# Substitutions in a nanobody against glutaminase

The target was glutaminase (glsA) from Synechocystis sp.

Target sequence: MGIGVNSDPKVVHHQSIPKPNAMAIANYRAITTKQWQTWVEAARLQALNGKLPQYIPQLSLVDPGNFALDIGDQNGIIYEAGDTDLTFSLMSVVKPFLWLYILHHRGWQWAEQKVGDRPSHLPFNSVEQLEQDGGYPRNTMVNSGAICLAGHIPGATIEQRCENFLTWLNHTAQCQLWLDQELLASVHSLPNPRNLAIAHLLAAKGYVEDATLALETYNQLCCLSGCLKDLFKLGLMLQCPQPPLQPDTTARVKATMAKAGLYEMSEAFFRRTGFICKSGVSGLILACLPAPSPTIFACYSPPLNEEGNPVAPLALLEFLAEFTSRN

Starting nanobody, numbered sequentially: EVQLVESGGGLVQPGGSLRLSCAASGFTFSSYGMAWYRQAPGKGRELVAGIYSEGSTSYADSVKGRFTISRDNAKNTLYLQMNSLRPEDTAVYYCATSQWLEYGHKYDYWGQGTLVTVSS

Computed backbone of the complex, before any changes:
């Protein structure tokens, strides 16, 4: 409970009206520059209550005031704010693209034998959920699913596997991502016994052949890094796939993101807003906003809420959802 | 009732200094991040400095090295020390905080502002 009755001039909003699934269609180009600025101000104020992740040392050292935002479509940027030259790691934002890679190269029938597409009832890194499911990962947005898929990227070595994925992703999305070696060293500096246990369980149950290769390949993929332009282009690839990517393949990836892309809040947020999102603990949200113009929201702001989702990007999506529900 | 009351604004010559204060009441001050914003005539409001709930700070590039944000939790007071002031620092300065309420609604609280004029 927190009661704030404040006389004008600055009390922002309230509304908690549940929406059905997003049938709302918005003209994002009609939002004024002043409105965008107001929303960014409010979102960054909210982020002052967030925290940097402590379990990866290099992520705990970034400037918590870093901020970058692009929203746009295939015709260009609608609104841009902050320092778009900042670089960041993808972390969990890589997971939709790992799923896309596997679906594109192996097909759905093969992929469903290795990983499901249902939400998890336990945390994203839960060994217990994987045990209860006999080693079959719930979905590709949780660590068990992503580690499983990483174990199936072709390559003779971990480095070849990462390079094969990176080269494909850069070419397909026209990005300039790279493997951040300093971040990888940070990831290695602290043990992750839950991910290790997940990898061994997957191997013991026959979902990967080599637990070490699967886990280390996954670790390297999480350390792929880029800037806001790269994140925006990744979103364009999901919203506006070009041959040889099939629209059904990107649609499957987006369906999984809607169920599981924001940890525990995923389904409720999607039902209320229609926004299809993936967050990453470096401070990222990549979102696909509904038609008629396929719109991409790409935002970087390091402070996280207790669930691990970035505070300012979520606040901005909430402001957008409220605006579109009224118009 | 949350209240934020700024003070310390005024007229100062270029190169001078001012210390702004924001007296806060109606909430557990130490639990929330606080910020200073400013709005110059004819311009949008911009974030100047923030102090996070865990104690770290951040600054707009235009004020780094010249401004220092701080808080005194015993006095429920936020401060902005402004040194080496320039005419472009002229603005109304606002103290702000954000708090969450039920169902994900968040309330933003702003003071009434204090005017800083940097001019000879």
């Amino acid at each position: 409970m927190g009661i704030g009755v404040n006389s004008d001039p600055k009390v922002v909003h309230h509304q908690s009206i549940p929406k059905p699934n997003a049938m709302a269609i918005a003209n994002y180009r009609a939002i004024t520059t002043k409105q965008w600025q107001t929303w960014v101000e409010a979102a960054r104020l909210q982020a002052l209550n967030g925290k940097l992740p402590q379990y990866i040392p290099q992520l705990s050292l970034v400037d918590p005031g870093n901020f970058a935002l692009d929203i746009g479509d295939q015709n260009g940027i609608i609104y841009e704010a902050g320092d778009t030259d900042l670089t960041f790691s993808l972390m969990s934002v890589v997971k939709p693209f790992l799923w896309l890679y596997i679906l594109h190269h192996r097909g759905w029938q093969w992929a469903e034998q290795k990983v499901g597409d249902r939400p998890s009832h336990l945390p994203f890194n839960s060994v217990e959920q994987l045990e209860q499911d006999g080693g079959y990962p719930r979905n590709t947005m949780v660590n068990s699913g992503a580690i499983c898929l990483a174990g199936h990227i072709p390559g003779a070595t971990i480095e070849q596997r990462c390079e094969n994925f990176l080269t494909w992703l850069n070419h397909t999305a026209q990005c300039q991502l790279w493997l951040d070696q300093e971040l990888l060293a940070s990831v290695h500096s602290l043990p992750n016994p839950r991910n290790l246990a997940i990898a061994h369980l997957l191997a013991a149950k026959g979902y990967v052949e080599d637990a070490t290769l699967a886990l280390e390949t996954y670790n390297q993929l999480c350390c792929l890094s880029g800037c806001l332009k790269d994140l925006f282009k990744l979103g364009l690839m999901l919203q506006c796939p070009q041959p040889p990517l099939q629209p059904d393949t990107t649609a499957r990836v987006k369906a999984t993101m809607a169920k599981a892309g924001l940890y525990e809040m995923s389904e409720a947020f999607f039902r209320r807003t229609g926004f299809i999102c993936k967050s990453g603990v470096s401070g990222l949200i990549l979102a696909c906003l509904p038609a008629p113009s396929p719109t991409i929201f790409a935002c970087y702001s390091p402070p996280l809420n207790e669930e691990g989702n970035p505070v300012a990007p979520l606040a901005l999506l909430e402001f957008l959802a409220e605006f579109t529900s009224r118009n | 009732e949350v209240q934020l009351v700024e003070s310390g604004g005024g007229l100062v010559q270029p190169g001078g200094s001012l210390r702004l204060s924001c007296a806060a009441s109606g909430f557990t001050f130490s639990s929330y991040g606080m910020a200073w914003y400013r709005q110059a005539p004819g311009k949008g409001r911009e974030l100047v400095a923030g102090i996070y709930s865990e104690g770290s700070t951040s600054y707009a590039d235009s004020v780094k090295g010249r401004f220092t944000i701080s808080r005194d939790n015993a006095k429920n007071t936020l401060y902005l020390q402004m040194n080496s002031l320039r005419p472009e620092d002229t603005a109304v300065y606002y103290c702000a905080t954000s708090q969450w309420l039920e169902y994900g609604h968040k309330y933003d609280y702003w003071g009434q502002g204090t005017l800083v004029t940097v001019s000879s």

All structures were computed, and each effect came from comparing predicted interfaces rather than from measurement.

## E54G, K106W and D108R

In the binder, CDR2 Glu54 grazed target Lys51, while CDR3 Lys106 hydrogen-bonded to target Gln46 and Asp108 lay against target Leu45. Benchmarked against the starting parent sequence, this candidate ranked about equally for predicted binding and was set aside. Trp106 and Arg108 reached the target's N-terminal segment, but binder Tyr37 lost its hydrogen bonds, perhaps cancelling the gain.

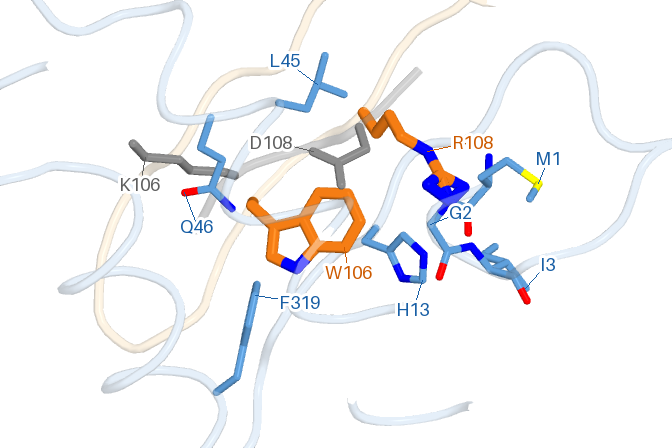
D108R and K106W (old side chains gray, new orange) with target Met1, His13, Leu45 and Gln46 (blue). Only one of the repeated predictions is pictured each time, with dashes for its possible hydrogen bonds; the text follows the consensus of the predictions, so the two can differ.

## H105Q

Binder His105, in CDR3, had no steady target contact. When binding was modelled, the result was a gain, and this candidate became the parent sequence. Gln105 also lacked a steady partner; binder Glu54 settled against target Lys51, but the contacts offered no clear explanation.

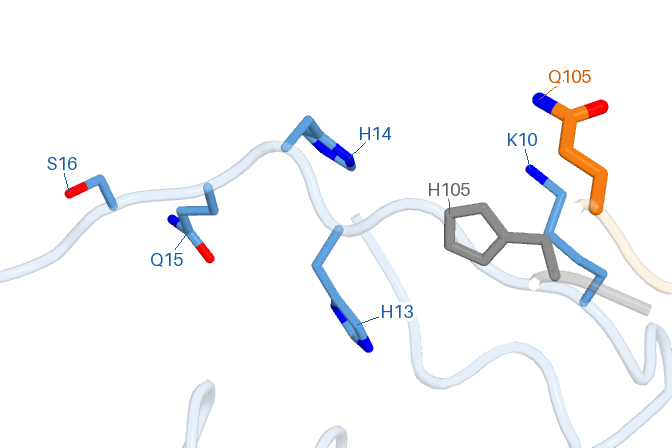
H105Q with target Lys10 and His13 through Ser16.

## G50T, E54G and Q105H

These substitutions altered binder Gly50, which brushed target Leu48 from CDR2, and Glu54, which rested on target Lys51, and returned the unengaged Gln105 to histidine. The predicted grip tightened, and all three were carried forward. Thr50 and binder Ala35 packed against Leu48, and binder Ser58 hydrogen-bonded to target Asp63 and Gly65. These contacts may have helped, but no single substitution could be credited.

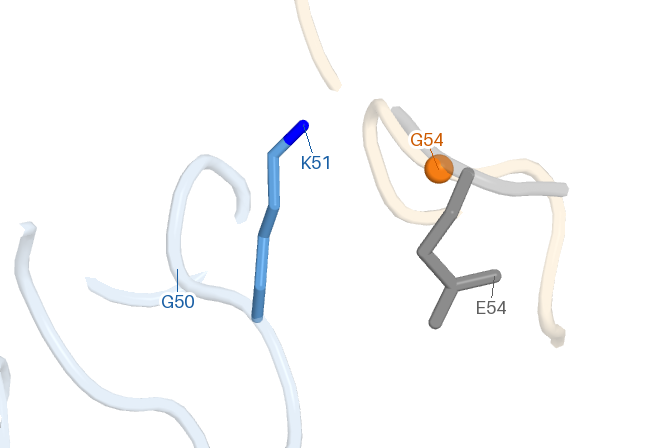
E54G with target Gly50 and Lys51.

## T50G and Y52W

Binder Thr50 touched target Leu48, while Tyr52 lay against target Ala47, Leu48, Pro64 and Pro303 and hydrogen-bonded to the Pro64 and Gly65 backbone. Given both substitutions, the candidate was expected to fall short of the parent sequence in binding, and was dropped. Trp52 kept the packing but switched hydrogen-bond partners. Binder positions 35, 50 and 53 lost contacts with Leu48, a plausible cost.

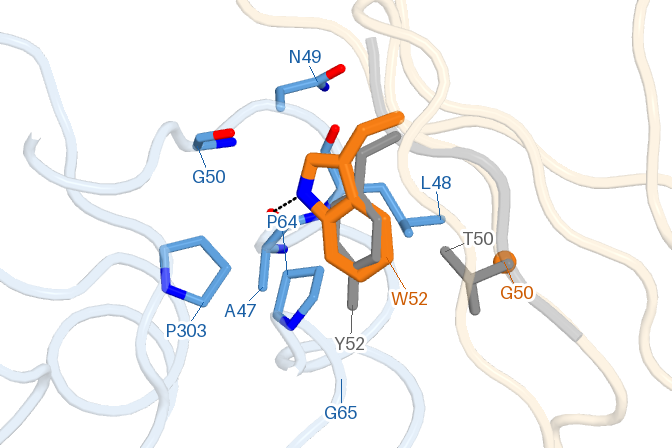
Y52W and T50G with target Ala47, Leu48, Pro64 and Pro303.

## T50S

Binder Thr50, packed against target Leu48, was trimmed by a methyl group. In the prediction this candidate looked like a better binder than the parent sequence, and replaced it. Ser50 only skimmed Leu48, but the binder shifted and its Tyr37 met target Leu45. An unbranched side chain may have allowed better seating against this helix.

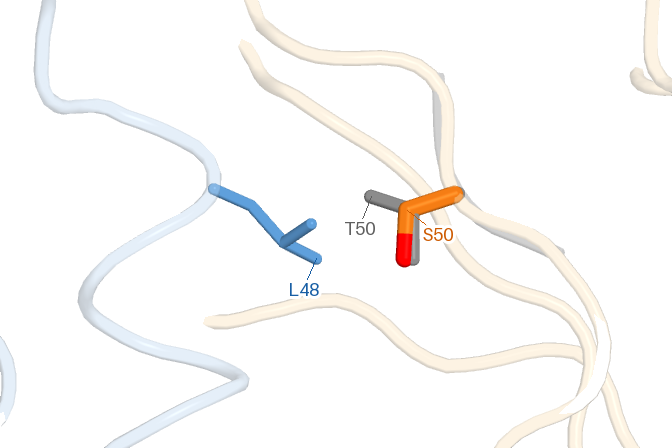
T50S with target Leu48.

## S50G and S58Y

In CDR2, Ser50 grazed target Leu48 and Ser58 hydrogen-bonded to target Asp63. As a result of these substitutions, predicted affinity decreased sharply, and both were discarded. No reliable pose emerged. Tyrosine may have been too bulky to replace serine beside Asp63, although its effect was not isolated.

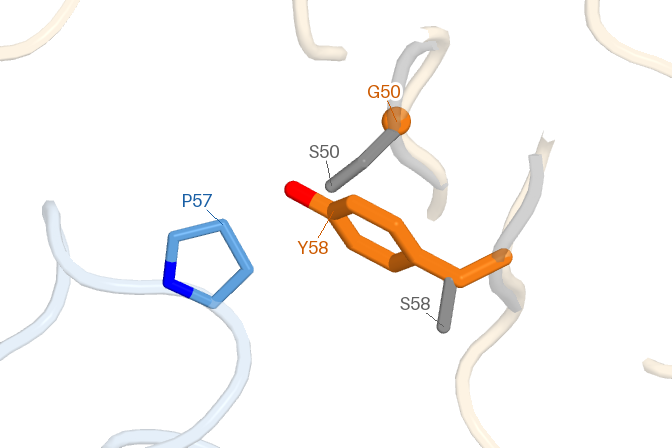
S58Y and S50G with target Pro57, the old binder overlaid on the new pose.

## Y52V

Binder Tyr52 bridged the target's Leu48 helix and Pro64 loop. Compared with the parent sequence, the valine candidate ranked far lower for predicted binding and was rejected. It could not be placed confidently, probably because valine lacked both the ring's reach and the hydrogen-bonding hydroxyl.

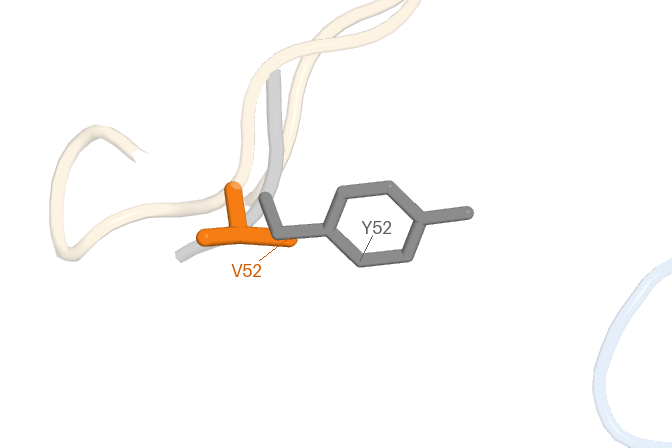
Y52V, the old binder overlaid on the new pose, with no target residue close enough to draw.

## S50G and Y107T

Binder Ser50 lightly touched target Leu48, and CDR3 Tyr107 had no steady partner. Computed binding showed a loss relative to the parent sequence, which was retained. Neither new residue gained contacts, and the shifted binder lost hydrogen bonds from Tyr52 to target Gly65 and from Lys106 to target Gln46, suggesting an indirect effect of either substitution.

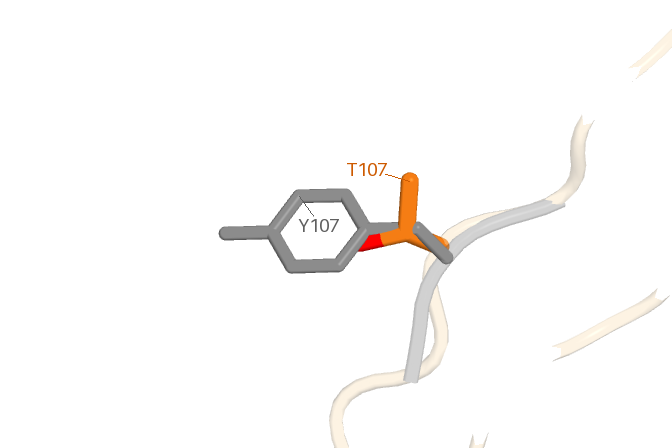
Y107T, with no target residue close enough to draw.

## S50A

The binder was altered by removing the hydroxyl of Ser50, at the edge of target Leu48. Its modelled grip was thereby tightened, and alanine was kept. Ala50 itself made little contact, but binder Ala35 now packed against Leu48 and Ser53 against target Asn49. A small nonpolar group probably suited the leucine's surroundings better than serine or threonine did.

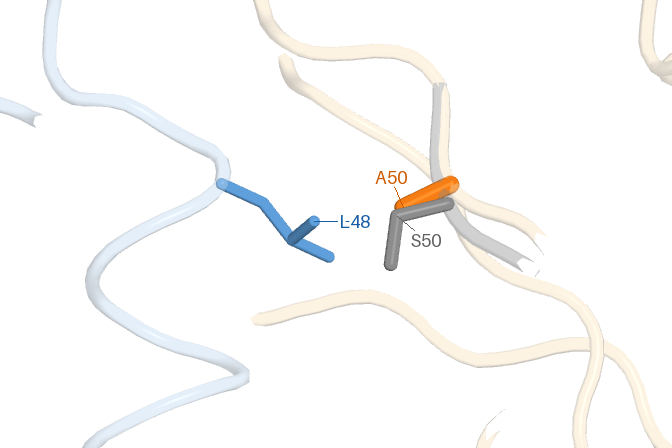
S50A with target Leu48.

## D108Q

Binder Asp108 rested on target Ala42 and Leu45. With glutamine there, the candidate was expected to roughly equal the parent sequence in binding, and was not adopted. Gln108 still touched Leu45, suggesting that the negative charge was dispensable in this parent.

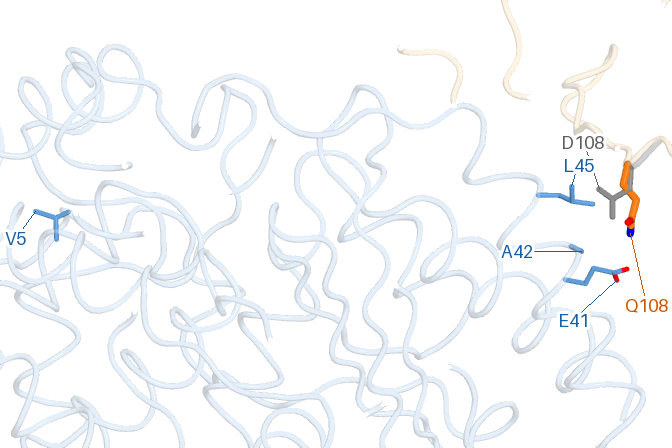
D108Q with target Glu41, Ala42 and Leu45.

## H105Y

Binder His105 had no lasting contact with the target. The tyrosine candidate looked like neither a better nor a worse binder in the prediction, so the parent sequence stood. Tyr105 hydrogen-bonded to target Asp8 and Lys10 and lay against Val11, but these additions apparently brought no net benefit.

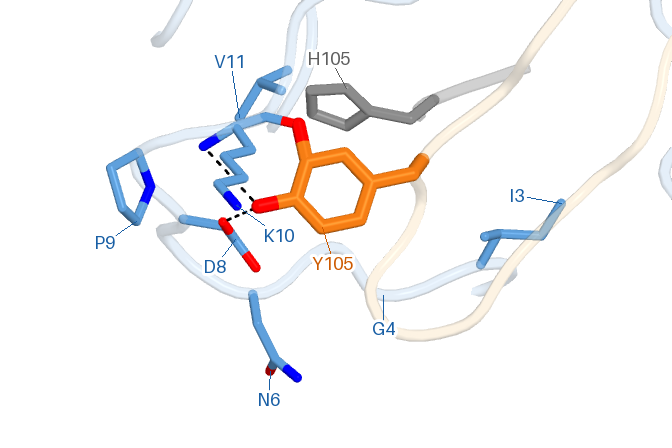
H105Y with target Asp8, Lys10 and Val11.

## H105T and K106Y

Binder His105 was unengaged, while Lys106 leaned on target Gln46. With both substituted, predicted affinity held about level, and neither change was kept. Both new residues formed backbone hydrogen bonds with target Val12. The loss of binder Lys64's salt bridge to target Asp63 may have offset this pairing.

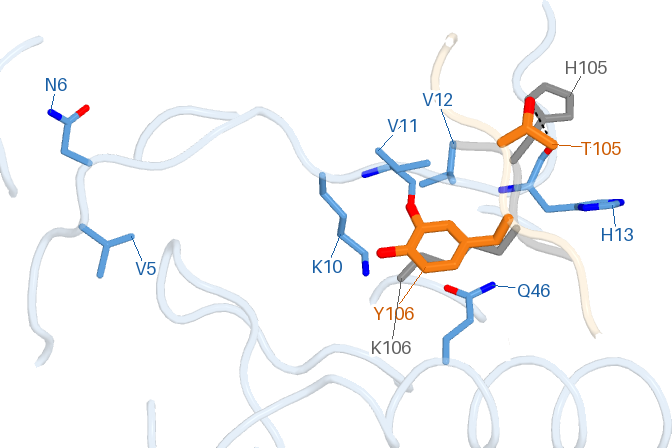
K106Y and H105T with target Val11, Val12, His13 and Gln46.

## W100R, E102S and K106W

In CDR3, Trp100 and Glu102 had no steady contacts, and Lys106 touched target Gln46. Benchmarked against the parent sequence, this candidate ranked higher for predicted binding and succeeded it. Arg100 and Ser102 remained unengaged, while Trp106 packed against target His14, Ser16 and Gln46. The backbones of binder Gly104, Trp106 and Asp108 paired with target Ser16, His14 and Val12. This sheet-like pairing probably helped, though tryptophan could not take sole credit, having earlier appeared in a neutral combination.

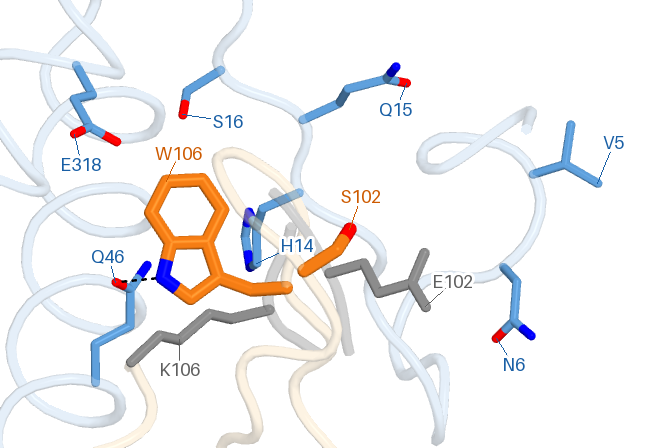
K106W and E102S with target His14, Ser16 and Gln46.

## S98M and W106Y

In CDR3, Ser98 sat against target Leu45 and Gln46, its backbone bonded to Asn49, while Trp106 spanned the target's His14 strand and Gln46. The result for modelled binding was a large loss, so the parent sequence remained. Met98 kept serine's contacts and added target Ala42, but Tyr106 retained only Gln46, and binder Ser53 left Asn49. Crowding by methionine, loss of the strand contact, or both could have been responsible.

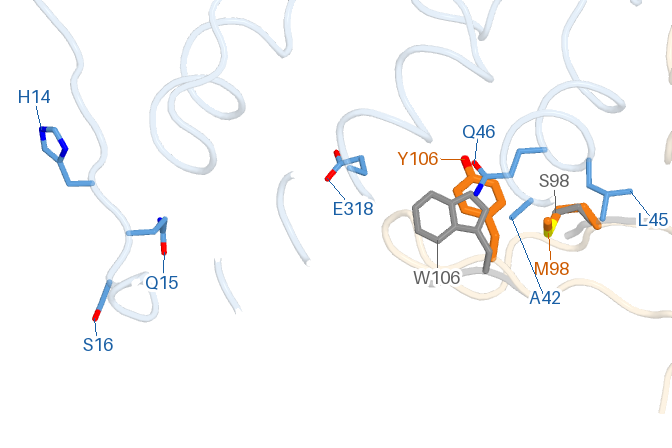
W106Y and S98M with target His14, Ser16, Ala42, Leu45 and Gln46.

## T57R

The binder was altered at CDR2 Thr57, which skimmed target Asp63 and Pro64. Its predicted grip stayed much as it was, and threonine was retained. Arg57 formed no salt bridge with Asp63. New framework hydrogen bonds to the target's N-terminus may have balanced those lost by binder Ser58.

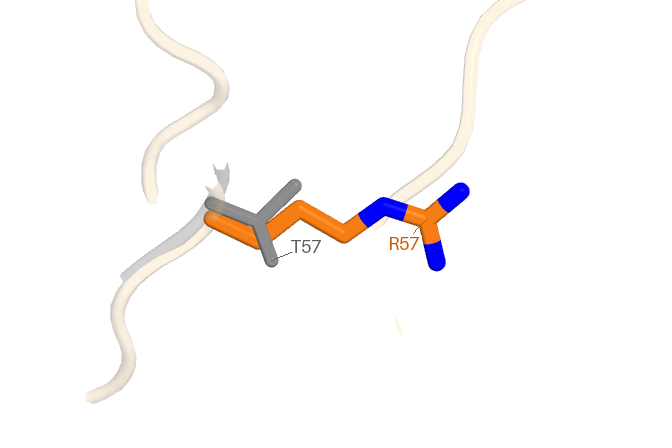
T57R, with no target residue close enough to draw.

## G50A, E54G, W100R, E102S and K106W together

The best design carried these five substitutions. It had a confidently modelled interface and was predicted to bind far better than the starting nanobody.

Final sequence: EVQLVESGGGLVQPGGSLRLSCAASGFTFSSYGMAWYRQAPGKGRELVAAIYSGGSTSYADSVKGRFTISRDNAKNTLYLQMNSLRPEDTAVYYCATSQRLSYGHWYDYWGQGTLVTVSS

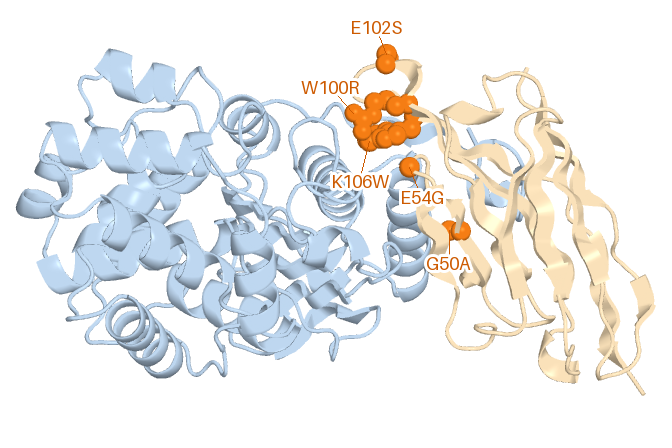
The final complex, with the target pale blue, the binder pale orange and substituted side chains as orange spheres.

The predictions favored a binder that covered target Leu45 and Leu48 with nonpolar groups (Ala35, Tyr37, Ala96, Trp110) and hydrogen-bonded to target Asn49 through Gly33, Ser53 and Ser98. In CDR2, they preferred alanine over serine or threonine at 50, tyrosine at 52 to bridge helix and loop, and a small polar Ser58 beside target Asp63. In CDR3, they favored a small residue at 98 together with Trp106, in a backbone paired along target Val12 to Ser16.

They argued against valine at 52 and, less certainly because these came in combinations, glycine at 50, tryptophan at 52, bulk at 58 or 98, and exchanging Trp106 for tyrosine. Extra contacts alone did not reliably improve predicted binding.